# Reading a nanobody interface with acylphosphatase

Our target was acylphosphatase from Clostridium.

Target sequence: MVRYYIIVDGRVQGVGFRFFCTMTARKYDLTGWVRNMENGMVEMEVQGDDSSITKYIKDIKKGNRFIRVDELYQKKIEILPNERTFTEKY

Starting nanobody, numbered sequentially along the chain: EVKLVESGGGLVQPGGSLRLSCAASGFTFSLAILAWYRQTPGKQRDLVADIVLTGGTLYGDSVKGRFTISRDNTKNTVYLQMNSLKPEDTAVYYCTAIVFRGRRLRGAEQSWGQGTQVTVSS

Every structure here, and every verdict on binding drawn from it, was computed rather than measured.

## CDR2 and the tip of CDR3

Let's begin with T54S in the nanobody's CDR2, which was expected to enhance affinity greatly. The threonine had rested against target W33 and formed a hydrogen bond with target E45. Serine kept both interactions and also met target Y5. It is threonine minus a methyl group, so perhaps the hydroxyl fitted more easily without that bulk.

Over in CDR3, binder R103 gained a salt bridge to target D9 and contact with G40, while binder R104 lost its backbone hydrogen bond to D9. The benefit may therefore not have been purely local. This variant became our baseline, the design against which later ones were judged until it was replaced.

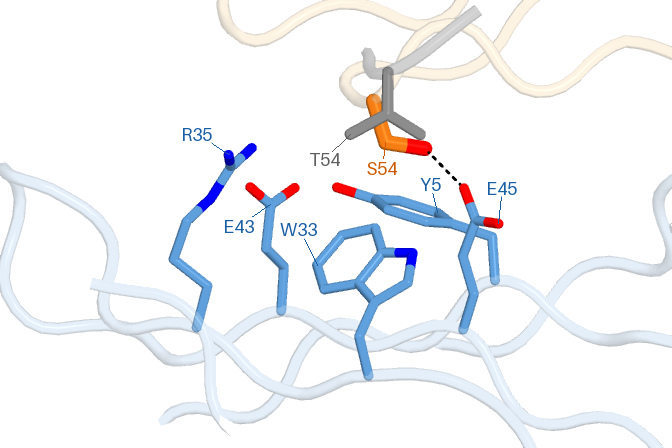
T54S, with the old side chain in gray, the new one in orange, and target Y5, W33, R35, E43 and E45 in blue. Here and below, any dashes link polar atoms that lie close in one sampled model; some don't hold up in repeat predictions, and the text doesn't count them.

A little further along the loop, T57R was expected to leave affinity about the same. Binder position 57 bonded to target E78 backbone to backbone, before and after. You might have looked for a salt bridge between arginine and that glutamate, but none appeared. Elsewhere, binder L58 lost contact with target E78, and binder R106 lost a salt bridge to target E71. The baseline stood.

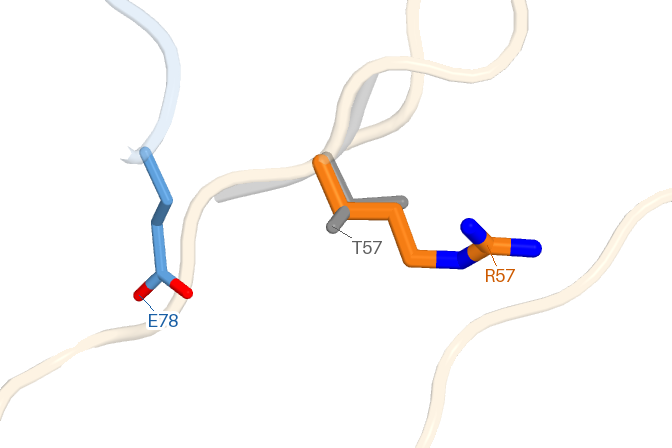
T57R beside target E78.

Next came G56S/R103G, and together these mutations were expected to enhance affinity. Binder G56 had only grazed target E45 and I77, whereas serine hydrogen-bonded to the first and leaned against the second. Target E45 was now served by both binder S54 and S56.

Removing the arginine at binder position 103 cost its salt bridge to target D9, its hydrogen bond to the N39 backbone and its close fit against G40 and M41, although binder L105 gained contact with target V8 and D9. The new serine plausibly explained the gain, but neither mutation was tested alone. Both entered the baseline.

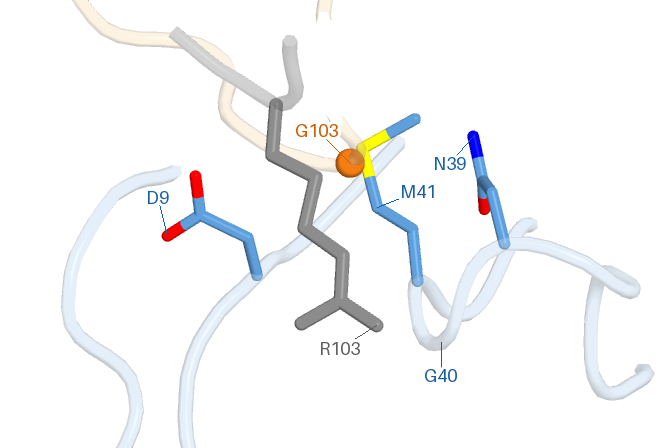
R103G near target D9, N39, G40 and M41.

## Binder position 58 and the target's K75 to E78 stretch

With L58Q, the expectation was reduced affinity. The binder's leucine had lain against target I77 and E78. Glutamine exchanged those contacts for a hydrogen bond to the backbone of target K76, and binder V52 lost touch with I77 as well. A polar group must shed water to make such a bond, so the trade probably failed to repay the lost nonpolar contact. Leucine stayed.

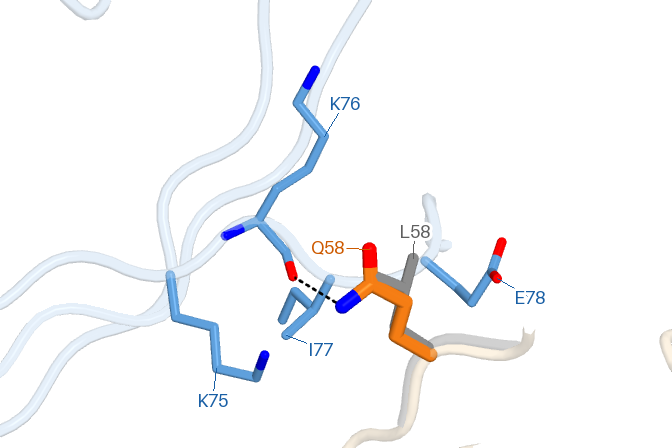
L58Q alongside target K75, K76, I77 and E78.

The variant I33T/L58H/R104I was expected to reduce affinity sharply. In the baseline, binder I33 had sat against target Y73 and K75, binder L58 had covered I77 and E78, and binder R104 had formed a salt bridge with D9. The variant could not be placed reliably on the target, so there were no new contacts to interpret. Losing two aliphatic side chains and a charge may have been too much at once, but we could not apportion the blame. None was kept.

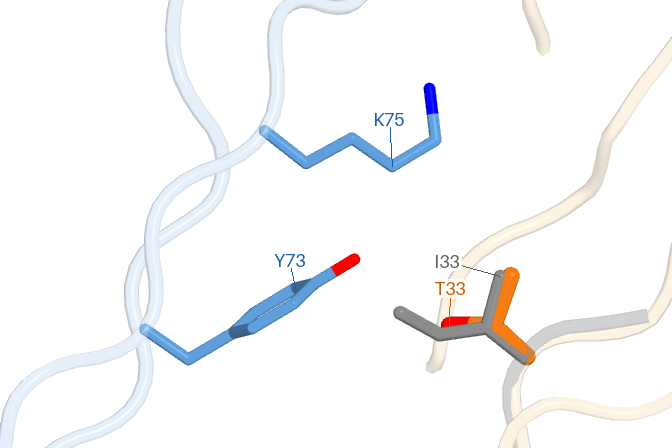
I33T near target Y73 and K75, with the variant superimposed on the earlier design's pose.

For S54D/L58I, a large reduction in affinity was also expected. Aspartate at binder position 54 still touched target W33, but it replaced the hydrogen bond to E45 with a negative charge close to that glutamate. Isoleucine at 58 held target I77 and let go of E78. Binder I33 and V52 both lost target K75, and V52 lost I77 too. Charge repulsion was a likely contributor, with looser packing another, and the baseline was unchanged.

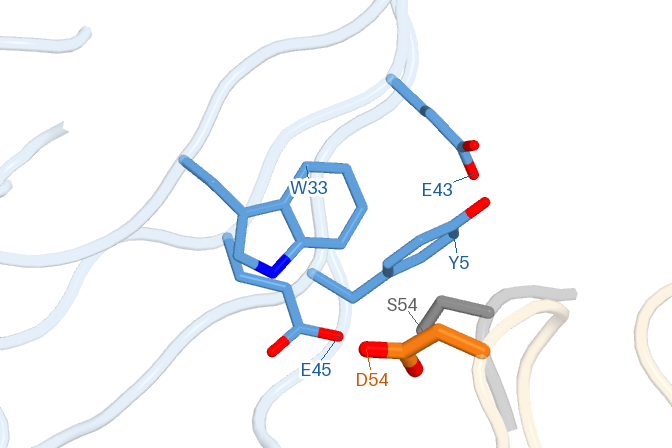
S54D among target Y5, W33, E43 and E45.

## Where CDR2 and CDR3 met the target's sheet and loops

L53G/R104Y/R106A was expected to reduce affinity. Binder L53 had nestled against target Y5 and I7, and glycine left almost nothing in its place. Tyrosine at binder position 104 gave up the salt bridge to target D9 and merely brushed E71. Alanine at 106 made a backbone hydrogen bond to target E71 where arginine had made a salt bridge. New contacts from binder S54 to target Y5 and from the binder L105 backbone to E71 apparently did not compensate, and the variant was set aside.

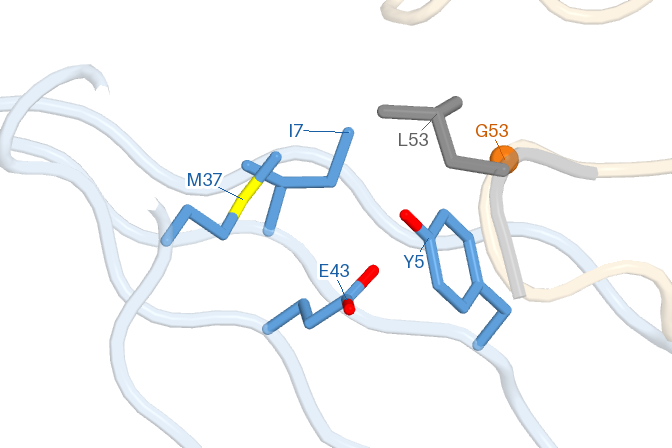
L53G facing target Y5, I7, M37 and E43.

No real change in affinity was expected from T57V, which was not carried forward. The main-chain hydrogen bond to target E78 persisted. With threonine, arginine and valine all faring alike, we could infer that this binder position worked mainly through its backbone.

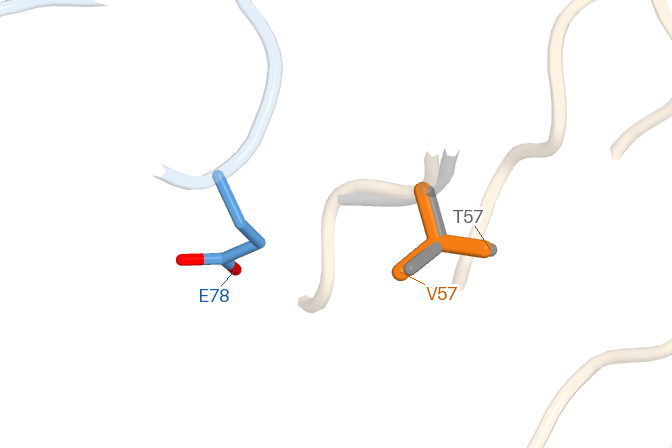
T57V next to target E78.

Back in CDR3, G103R/A108R/E109T was expected to enhance affinity. Binder A108 had made no steady contact, but arginine reached target Y73, an aromatic ring well suited to its long chain and flat guanidinium group. The restored binder R103 only skimmed the target around D9 and N39, without its earlier salt bridge, while binder G102 gained a backbone hydrogen bond to N39.

Binder position 109 had no lasting partner either way. All three mutations made the loop more positive, however, which may have suited a surface bearing D9 and E71. The credit belonged to the set, which became the new baseline.

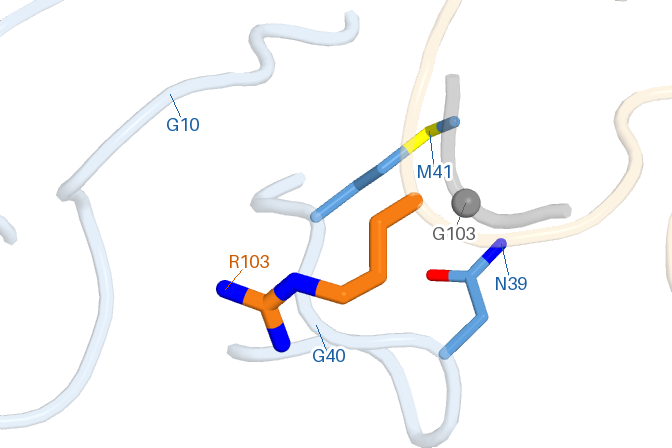
G103R near target G10, N39, G40 and M41.

Against that baseline, S54G/G102P/R108Q was expected to reduce affinity substantially. Glycine at binder position 54 lost both target W33 and the hydrogen bond to E45, and glutamine at 108 scarcely reached target Y73. Proline at 102 preserved the backbone bond to target N39, though binder L105 slipped away from V8. The losses at 54 and 108 offered the simplest reading, without ruling out strain from the proline. The variant was dropped.

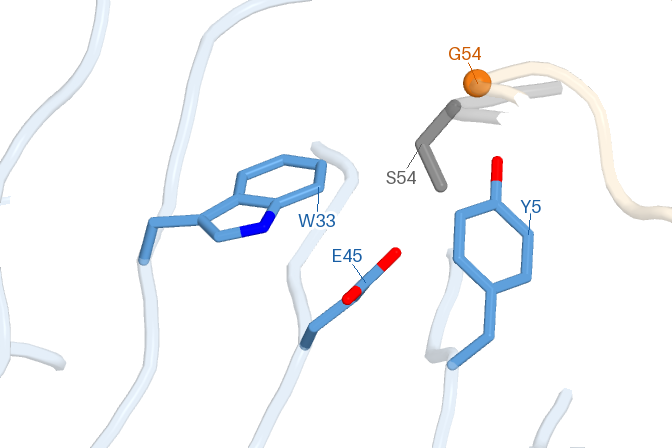
S54G with target Y5, W33 and E45.

The pair F100Y/R106L brought a steep reduction in expected affinity. Binder F100 had spanned target I7 and Y73, but tyrosine retained only I7. Binder L105 also lost Y73, along with its backbone hydrogen bond to target D9, and binder G102 lost its bond to N39.

Notice that there were gains too. Leucine at 106 kept the backbone bond to target E71 and added packing there, and binder R103 recovered its salt bridge to D9. That suggested the seating of F100 and L105 mattered more than these additions, although the two mutations were not separated. Neither was adopted.

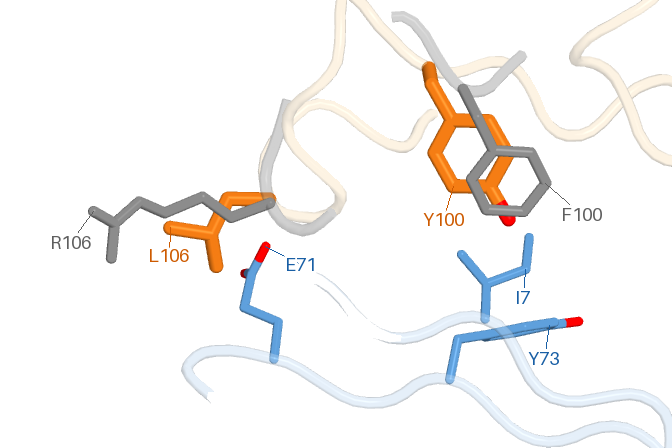
F100Y/R106L with target I7, E71 and Y73.

## Around target I77 and N39

On its own, L58I was expected to reduce affinity, so leucine again remained. Isoleucine still touched target I77 and E78 and even added K76, while binder V52 lost target K75. The contacts did not clearly explain the result, though branching closer to the backbone may have nudged the neighbors. It also hinted that aspartate had not been solely responsible in S54D/L58I.

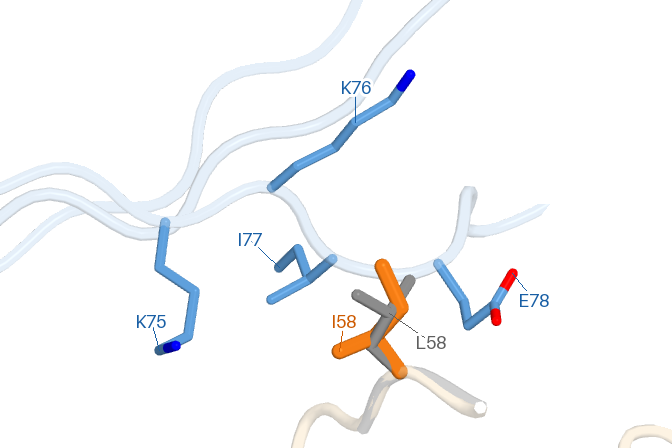
L58I beside target K75, K76, I77 and E78.

When L31T/G102P was tried, predicted affinity fell. Binder position 31, in CDR1, was marginal to the interface with either residue. Proline at 102 settled against target N39 and M41, this time without the backbone bond to N39. Binder L105 lost its hold on target V8 and D9 and gained a backbone bond to E71, while binder R103 took over backbone bonding to D9. A stiffer loop could have caused that rearrangement, but proline was never tested alone. The baseline held.

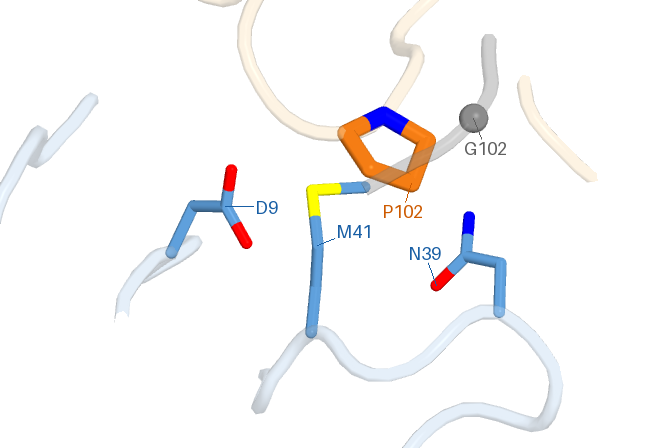
G102P near target D9, N39 and M41.

## The surface around target Y5, I7 and Y73

V52T/F100L was expected to reduce affinity. Binder V52 had contacted target Y5 and K75, and threonine, similar in shape but polar, kept only Y5. Leucine at 100 lost target Y73 and hardly reached I7. Binder L53 also parted from Y5, and binder G102 from N39. Both mutations seemed to thin the nonpolar contact, and neither went forward.

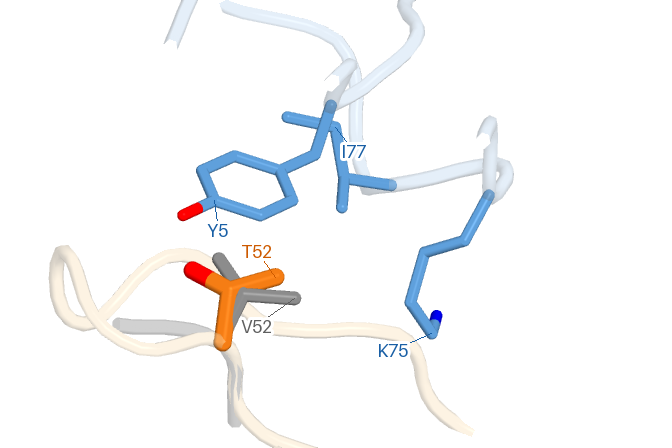
V52T among target Y5, K75 and I77.

Reduced affinity was likewise expected for R104H/L105N. Binder R104 had been only lightly engaged in this baseline, but L105 had been surrounded by target I7, V8, D9, M41, E71, L72 and Y73, with a backbone bond to D9. Neither replacement made steady contact. Asparagine was probably too polar for the leucine's site, although the histidine may have contributed. Binder L53 picked up target I7 and binder F100 picked up M41, but the variant was not retained.

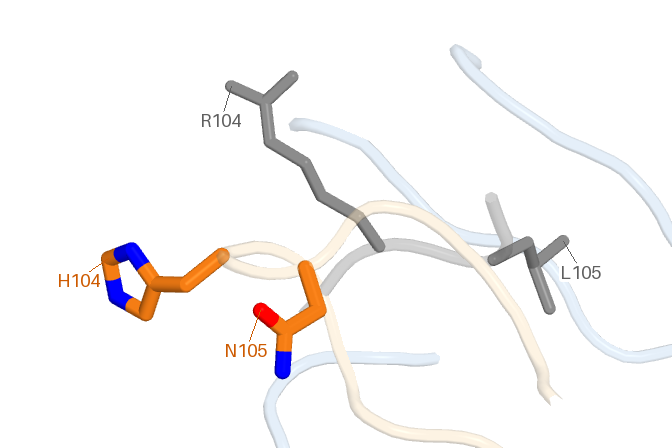
R104H/L105N, with the old binder superimposed on the new pose and no target residue near enough to draw.

D50Q/L53F/L58Y was expected to reduce affinity greatly. Binder D50 had formed a salt bridge with target K75, while L53 and L58 had rested on target Y5 and on I77 and E78, respectively. No trustworthy arrangement of the new complex emerged, so a lost charge pair and crowding by two aromatic rings remained only possible explanations. The baseline stayed in place.

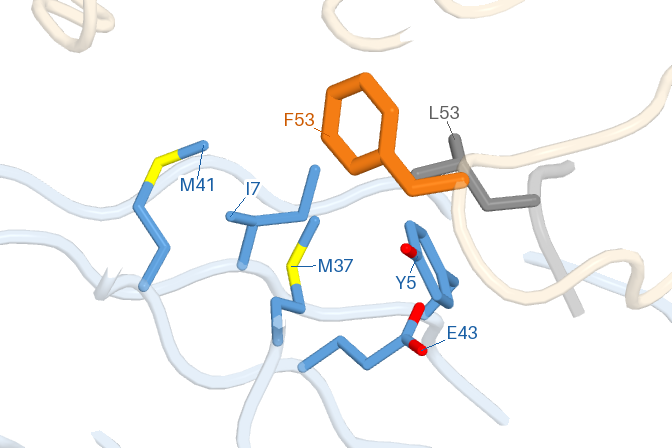
L53F with target Y5, I7, M37, M41 and E43.

## The interface as a whole

The best design overall carried T54S/G56S/A108R/E109T, with position 103 having gone to glycine and back to arginine. Together, these mutations were expected to enhance affinity greatly over the start, and the interface was predicted with confidence.

Final sequence: EVKLVESGGGLVQPGGSLRLSCAASGFTFSLAILAWYRQTPGKQRDLVADIVLSGSTLYGDSVKGRFTISRDNTKNTVYLQMNSLKPEDTAVYYCTAIVFRGRRLRGRTQSWGQGTQVTVSS

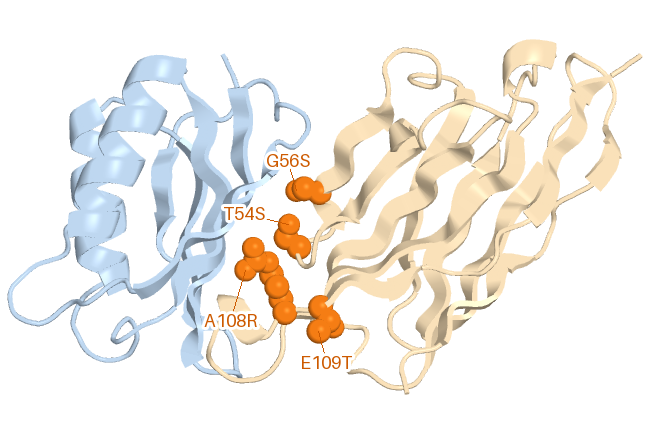
The whole final complex, with the target in pale blue, the binder in pale orange, and side chains that differ from the start as orange spheres.

So what did this target want from a binder? In CDR2, the predictions favored small hydroxyl side chains facing target E45, with serine at 54 supported by a single mutation and serine at 56 as part of a pair. They favored aliphatic residues around them: V52 and L53 against target Y5, and specifically leucine at 58 against I77 and E78. Binder I33 lay against target Y73 and K75, and salt bridges joined binder D50 to K75 and binder K64 to E78, though none of these three was varied alone. Position 57 bonded through its backbone and tolerated both replacements.

In CDR3, the predictions favored phenylalanine at 100 across target I7 and Y73, and leucine at 105 between the target strands carrying D9 and E71. On the evidence of combined mutations, they also preferred glycine at 102 and an arginine at 108 that could reach Y73.

They disfavored variants that put an acid or glycine at 54, proline at 102, or polar and differently shaped residues at the nonpolar contacts. An added hydrogen bond or salt bridge was no assurance of higher predicted affinity when that packing was lost.